The target is a cupin 2 conserved barrel domain-containing protein from Eubacteriales, possibly one domain of it: MEKYYLVKAEDIPQAYNDSGFAMSELLAGTYEGGIRNYKCFLKAGCHVSPELRKEETVLLMFGKGTGYIYSKNEMHNITELSFYAPDFDKEPYTIHAIQDMEFILTVVEMNQWDKELFEASHVRLPFFLQVSDAVKYDQDCKGPHTTSWHILSPKMLGRIMVGVVRAEGEGTTEKGHPKVHQWNYCVGNSDFSLTVDDCPAVNHRAGDWSFIPAGPDHALVAEQGKEVYYVWYEHYTREKDFCIALAKGEEFDGKY

The starting binder is a 63-residue minibinder: MEEKRIVLETTDTESINKIKNEQKDAGFEEVINEEGDLLVFLDKEGEAVARFLWSGDKAYIYV

The two are predicted to dock like this:
């Protein structure tokens, strides 16, 4: 197993169908734990209604472009980094692009523990949030010019955790997460270095996607005058570990 | 892959307390979240050996 994987934005296919929509799986086969991630492109003036999933959580991460998303009783404008989770297969939902859009669509399998945690959480779906409306948090591993937001709480959608980091001329340096896999989706004008353990540093730019399996130390840091702006997306490898973290109030700390 | 057996979803306080006391009598470490709706028992290695999750009046119990 590699210590990390990186997909450069320029290497992601834009194989549009007749409806102006393109969708490609990212890092297929690198994780067997029930998560599949897709990069999506939608041309300005086009729309798409994604496949409905009865027993899988879907999360959309809108990283570029503008538009709106709607279902039967709700409509939300997409004007910045935004997130959407549908109510499973209860109703169709449709994305309309005003400007060319890029987004991640992730599909998460739910085991029996995840289903029970979801039921007990009484989550309202569909869920929608733009980053400017999200709750900020502090973290020991970040610098004084770094802003961080929580997007998904652990009581919302099973064992997945989602947040955002934005910084200029700095970033985060973290000890490895032995119980948590992490994906990173870079947005905005991101141009920073990813360092994983003692591996050579690599450039991680807007539109790039990375996967850091549970364990390695990592740092995401920009030089002066350059930006870090990314979504971190985490998955506890074992439902038992997630339940322990929730019971202790430690699910966001990365101490695992 | 290890599978946990759900003891039962139940609203019966006597049954819930009986199973809880069995874990305490076995010497497992009790950890409960701030809200009181998730209780986990740990062995000496820190592995979860039982879980109690409340959804309103209903408890989901794993042993």
């Amino acid at each position: 197993m590699e210590k990390y994987y990186l997909v450069k934005a320029e290497d992601i296919p834009q194989a549009y169908n007749d409806s102006g929509f393109a969708m490609s799986e990212l890092l297929a086969g690198t994780y067997e734990g029930g998560i599949r991630n897709y990069k999506c492109f939608l041309k300005a003036g086009c729309h798409v209604s994604p496949e409905l999933r009865k027993e899988e959580t879907v999360l959309l991460m809108f990283g570029k472009g503008t538009g709106y998303i709607y279902s039967k009783n709700e409509m939300h404008n997409i004007t910045e980094l935004s997130f959407y989770a549908p109510d499973f297969d209860k109703e169709p939902y449709t994305i309309h692009a005003i400007q060319d859009m890029e987004f991640i669509l992730t599909v998460v399998e739910m085991n029996q523990w995840d289903k029970e945690l979801f039921e007990a959480s009484h989550v309202r779906l569909p869920f929608f949030l733009q980053v400017s409306d999200a709750v900020k948090y502090d973290q020991d591993c970040k610098g004084p010019h770094t802003t961080s937001w929580h997007i998904l709480s652990p009581k919302m959608l099973g064992r997945i955790m989602v947040g955002v980091v934005r910084a200029e001329g700095e970033g985060t340096t973290e000890k490895g997460h032995p119980k948590v896999h992490q994906w990173n989706y870079c947005v905005g004008n991101s141009d920073f270095s990813l360092t994983v353990d003692d591996c050579p540093a690599v450039n991680h730019r807007a539109g790039d996607w990375s996967f850091i399996p549970a364990g390695p130390d990592h740092a995401l840091v920009a030089e002066q005058g350059k930006e870090v702006y990314y979504v971190w997306y985490e998955h506890y490898t074992r439902e038992k570990d997630f339940c322990i973290a929730l019971a202790k109030g430690e699910e966001f700390d990365g101490k695992y | 892959m290890e599978e946990k057996r759900i003891v039962l979803e139940t609203t019966d306080t006597e049954s819930i307390n009986k199973i809880k006391n069995e874990q305490k009598d076995a010497g497992f470490e009790e950890v409960i979240n701030e809200e009181g709706d998730l209780l986990v028992f740990l062995d000496k290695e820190g592995e979860a050996v039982a879980r109690f999750l409340w959804s309103g009046d209903k408890a989901y119990i794993y042993v």

The site consists mainly of two helical stretches of the target, Q112 to A120 and E239 to K248, along with the loop residues K155 and R238. It mixes nonpolar side chains, such as W113, I244 and A247, with charged ones, such as E116, E239 and K240. The binder lays a sheet across these helices, and its loops reach the charges at the edge. Target residues named here all have numbers above 100, so lower numbers belong to the binder. All structures and binding effects described are computed predictions, not experimental observations.

The first variant combines V31I and E45K and is predicted to improve binding over the starting design. V31, on the binder's second strand, rests against the target's A247, and the longer isoleucine keeps that contact while also reaching K248. Loop position 45 has no lasting contact with the target as either glutamate or lysine. Elsewhere, the binder's R51 comes up against E239. The added nonpolar surface at position 31 may help, but so may the shift in overall charge, and the two cannot be separated here. Both replacements carry forward, making this the current lead.

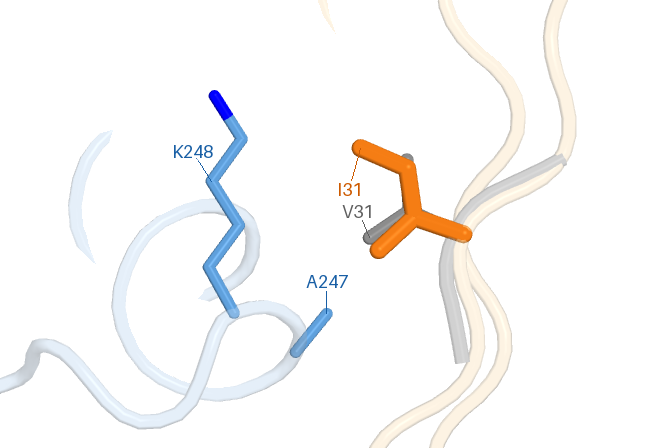
V31I beside target residues A247 and K248, with the old side chain in gray, the new one in orange and the target's residues in blue. Only one of the repeated predictions is pictured each time, with dashes for its possible hydrogen bonds; only those that persist from model to model count as bonds in the text.

V40I, on the third strand, is predicted to weaken binding sharply. Valine sits against the target's C243 and A247. Isoleucine keeps A247 but trades C243 for I244, and the binder's A48 loses touch with K240. A likely reading is that valine already fills the space, so an extra carbon disturbs the fit against this helix. V40 stays.

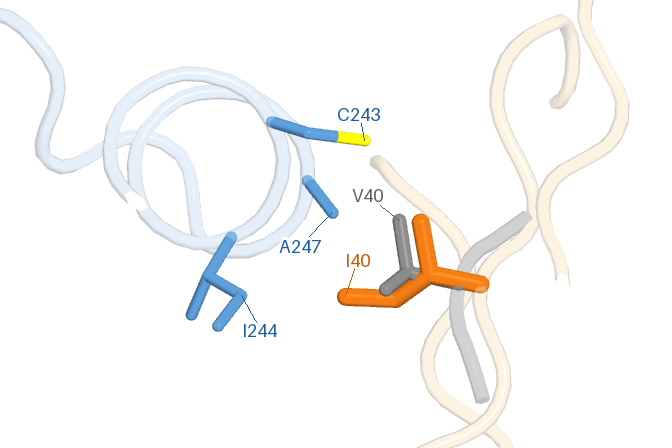
V40I with target residues C243, I244 and A247.

With V63I, at the end of the fifth strand, the design scores below the current lead. Neither side chain makes a stable contact with the target, although the neighboring Y62 stops resting against E116. The effect may be indirect, and the contacts offer no firm explanation. Valine is retained.

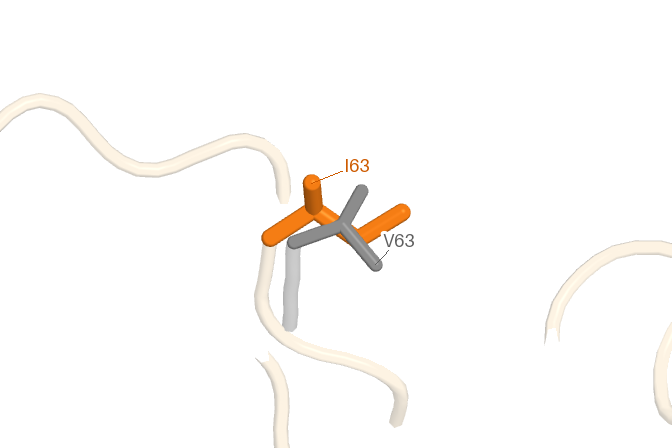
V63I, with no target residue close enough to be drawn.

The third-strand replacement L38I is predicted to be tolerated, with little change either way. Isoleucine covers the target's L246 and A247 just as leucine does. Around it, the binder's D37 gains a salt bridge to K155, R51 shifts from W113 and E239 toward K240, and Y62 loses its close fit with E116. These changes may roughly cancel, and the current lead keeps leucine.

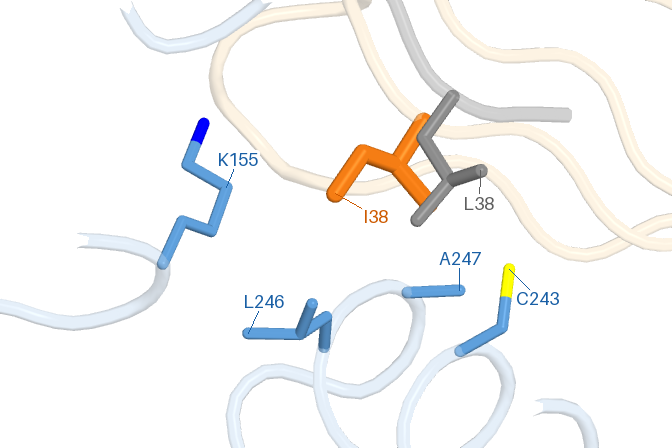
L38I with target residues K155, C243, L246 and A247.

K58R is predicted to impair binding. K58, on the fifth strand, forms a salt bridge with the target's E119, whereas arginine finds no steady partner. The charge is the same, so the longer, flat-ended side chain presumably suits this spot less well. The replacement is dropped.

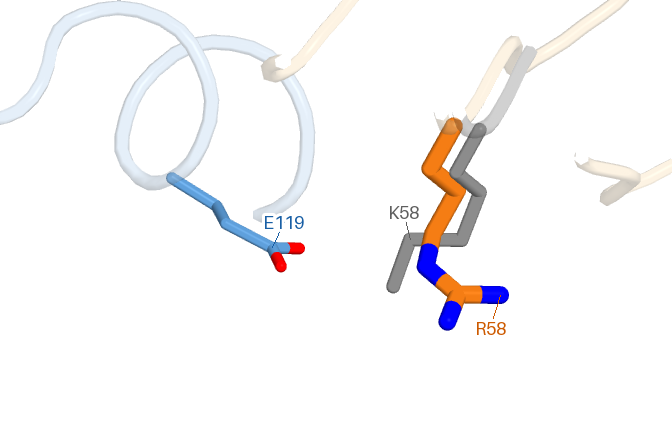
K58R with target residue E119.

The fourth-strand pair R51F and S55N scores far below the current lead. R51 lies along the target's W113, E239 and C243 and forms a salt bridge with E239, while S55 sits against A120. The variant cannot be placed on the target with confidence, so there are no new contacts to interpret. Phenylalanine removes a charge and adds a rigid ring, and asparagine needs more room than serine. Either could be responsible, and neither is kept.

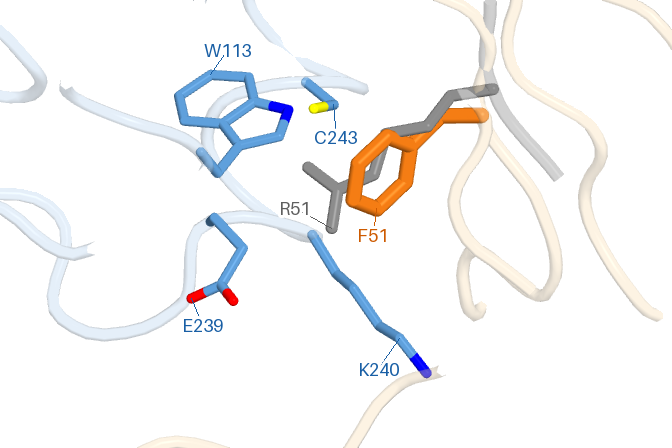
R51F with target residues W113, E239, K240 and C243.

Together, A48N and R51I are predicted to be very damaging. In its loop, N48 preserves alanine's contacts with the target's K240 and I244 and adds a hydrogen bond to the K240 backbone. I51 still touches W113 and C243 but cannot pair with E239. The binder's R5 also loses a salt bridge to E239 and L53 parts from E116, while D37 gains a bridge to K155. Leaving E239 without these positive partners is a plausible cost, though the pair does not isolate it. Both replacements are discarded.

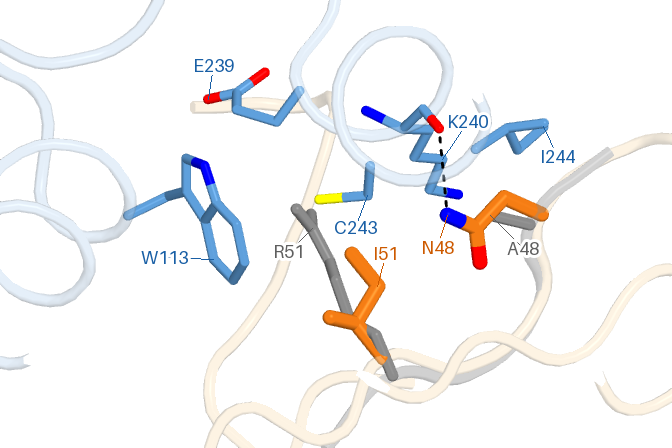
R51I and A48N with target residues W113, E239, K240, C243 and I244.

Q23Y, in the binder's first helix, is predicted to strengthen binding. Neither glutamine nor tyrosine holds a contact with the target, and the differences appear elsewhere. The binder's R5 moves its salt bridge from E239 to E116 and settles against Q112, E3 comes near the like-charged E239, and K58 lets go of E119. Tyrosine may alter how the helix supports the sheet, but the contacts do not establish a cause. This variant becomes the current lead, with V31I and E45K still in place.

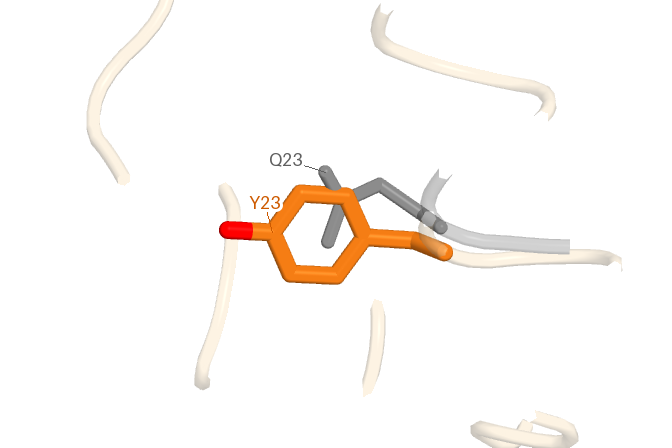
Q23Y, which has no target residue near enough to be shown.

On its own, R51M is predicted to impair binding severely. Methionine is long and flexible but uncharged, and it touches only the target's C243, giving up W113 and the salt bridge with E239. The binder's E3 also slips away from K240 and E239, and R5 from Q112. With no second replacement involved, this suggests that arginine helps organize the surrounding interface as well as making its own contacts. R51 remains.

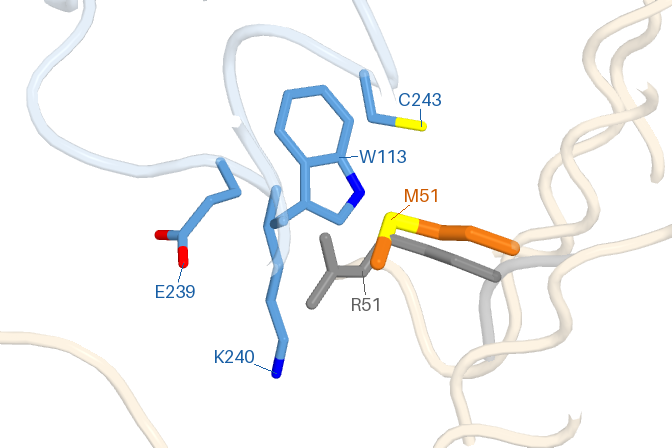
R51M with target residues W113, E239, K240 and C243.

L42I scores about level with the current lead. From the third strand, both isomers lean on the target's I244, so this nonpolar contact seems indifferent to where the side chain branches. With no gain, the replacement is not adopted.

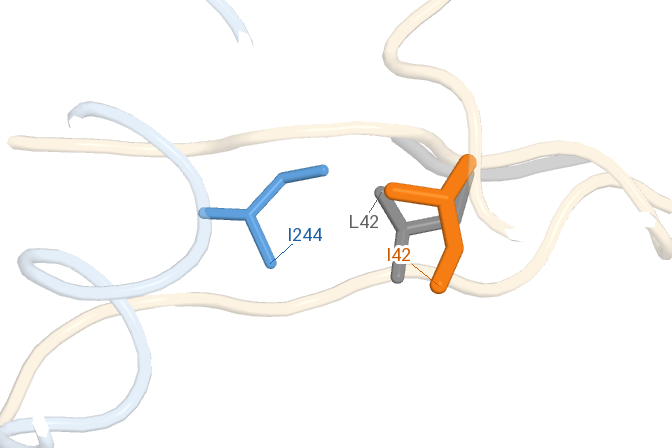
L42I with target residue I244.

Combining L38I with L42I also leaves predicted binding essentially unchanged. In the current lead, L38 reaches the target's W113 and C243 as well as L246 and A247, whereas I38 covers only L246 and A247. I42 stays on I244, which the binder's V40 now touches too. A48 loses its backbone hydrogen bond to K240, and R51 loses contact with W113. The nonpolar patch appears to absorb some rearrangement, but both leucines are kept.

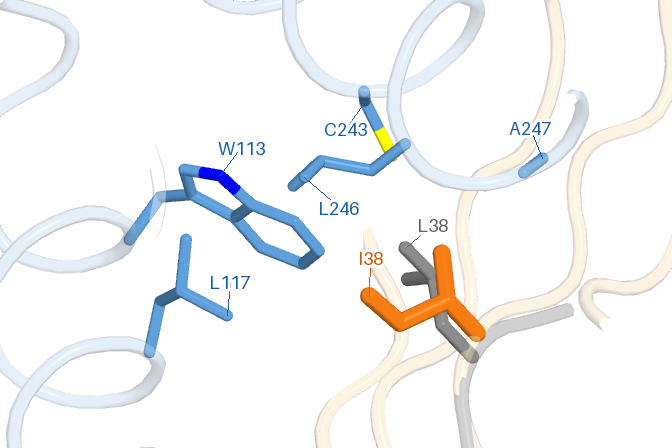
L38I with target residues W113, L117, C243, L246 and A247.

The pairing of L42I and V63I is predicted to be tolerated, without any advantage. Position 42 still meets the target's I244, position 63 still has no stable partner, and the backbone hydrogen bond between A48 and K240 disappears. V63I alone scored below an earlier lead, so its cost seems to depend on context. The current lead stands.

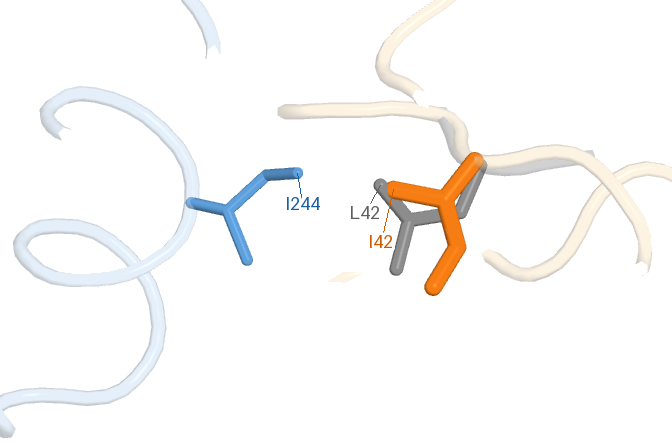
L42I beside the target's I244.

For Y62R, on the fifth strand, predicted binding is about the same. Tyrosine lies against the target's W113 and E116 and hydrogen-bonds to E116. Arginine keeps the W113 contact and forms a salt bridge with E116, while the binder's E3 and A48 lose their polar links to K240. Both side chains offer a flat surface and a hydrogen-bond donor, which may be why either serves beside a tryptophan and a glutamate. Tyrosine stays.

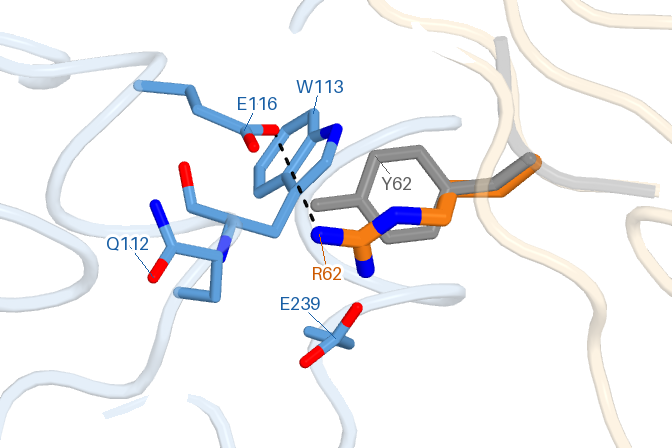
Y62R with target residues Q112, W113, E116 and E239.

The charge reversal E3K is predicted to weaken binding. E3, in a loop near the binder's N-terminus, sits close to the target's like-charged E239 but also rests against K240 and forms a salt bridge with it. Lysine engages neither, although Y62 gains a hydrogen bond to the W113 backbone. The attraction to K240 apparently outweighs the repulsion from E239, and glutamate is retained.

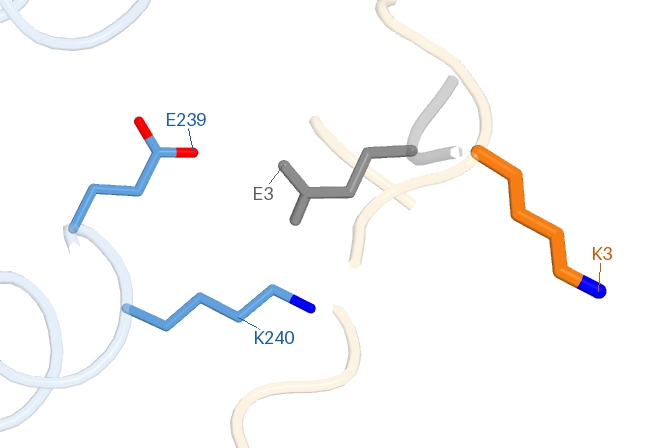
E3K with target residues E239 and K240.

A48G scores below the current lead. Alanine nestles against the target's K240 and I244 and makes a backbone hydrogen bond to K240. Glycine hardly grazes either, and the binder's R51 loses its salt bridge to E239. Removing the methyl group probably leaves a gap and loosens the loop, so A48 is kept.

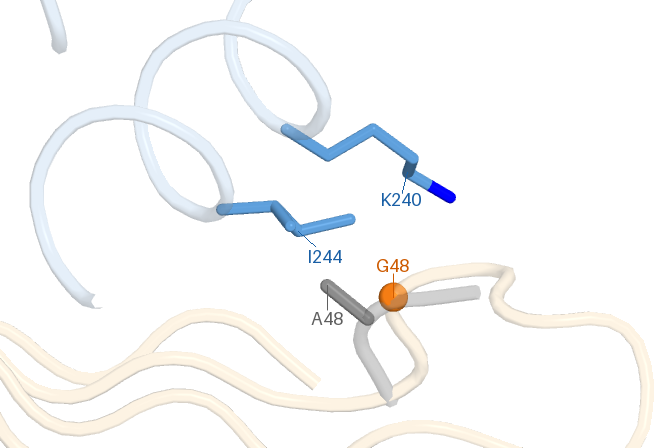
A48G with target residues K240 and I244.

A variant carrying L38V and R51L is predicted to be strongly damaging. The shorter V38 holds the target's L246 and A247 but misses W113 and C243, and L51 retains only C243. The binder's E3 parts from K240 and R5 from Q112, while V40 gains I244. The resemblance to R51M points toward position 51, though valine may add to the loss. Neither replacement carries forward.

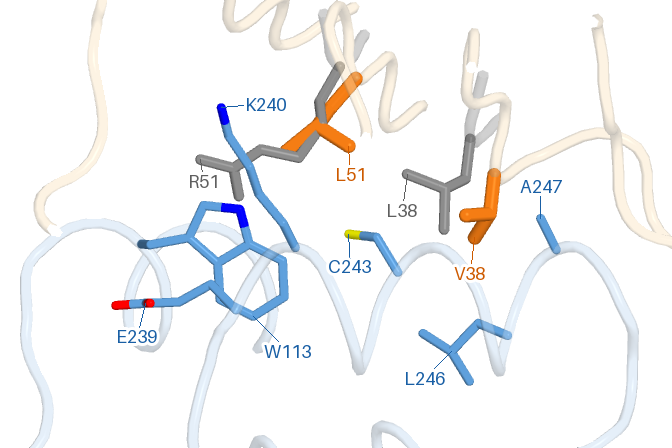
L38V and R51L with target residues W113, E239, K240, C243, L246 and A247.

R51K is predicted to weaken binding greatly. Lysine still touches the target's W113 and C243 and still forms the salt bridge with E239, so its own contacts explain little. Nearby, the binder's E3 loses K240 and L38 loses C243, while Y62 gains a hydrogen bond to the W113 backbone. Positive charge alone is evidently insufficient, and arginine's reach and broad guanidinium group may be what holds this region in register. The current lead keeps R51.

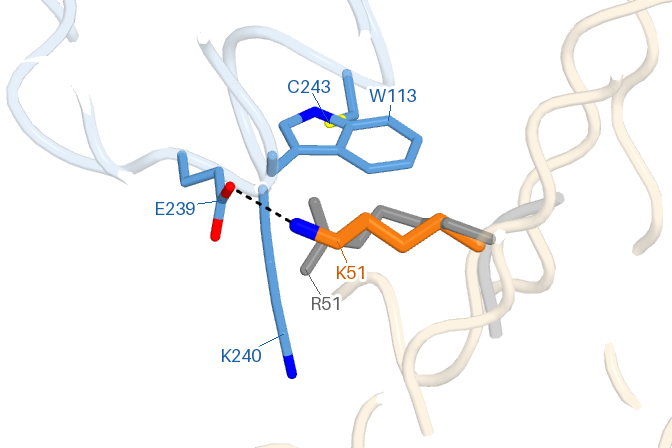
R51K with target residues W113, E239, K240 and C243.

The best design overall carries Q23Y, V31I and E45K. It scores far above the starting design, and its interface is predicted with confidence.

Its sequence is: MEEKRIVLETTDTESINKIKNEYKDAGFEEIINEEGDLLVFLDKKGEAVARFLWSGDKAYIYV

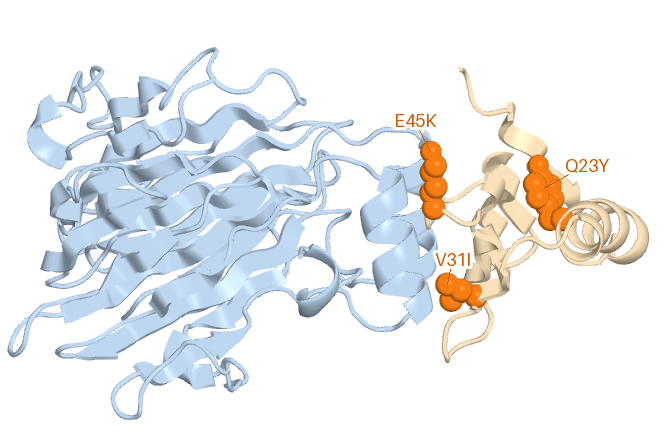
The final complex, with the target in pale blue, the binder in pale orange and the side chains that differ from the start as orange spheres.

Against this target, the predictions most clearly favor arginine at binder position 51, lying across W113 and C243 and paired with E239. Every variant without it scores far lower, even the one with lysine. They also favor closely fitted nonpolar side chains along the target helix bearing C243, I244, L246 and A247: valine rather than isoleucine at 40, alanine rather than glycine at 48, and either leucine or isoleucine at 38 and 42. Isoleucine at 31 extends this patch to K248, though it is only tested together with E45K.

On the other target helix, tyrosine or arginine at binder position 62 suits W113 and E116, with R5, L53, S55 and Y60 supplying further modelled contacts. At the edge, the predictions prefer glutamate at 3 beside K240 and lysine over arginine at 58, while the salt bridges from E35 to K155 and from E47 to R238 are present but untested. Tyrosine at 23 is predicted to be advantageous without touching the target. The changes to avoid, by these predictions, are replacing R51, enlarging V40, trimming A48 and reversing the charge of E3.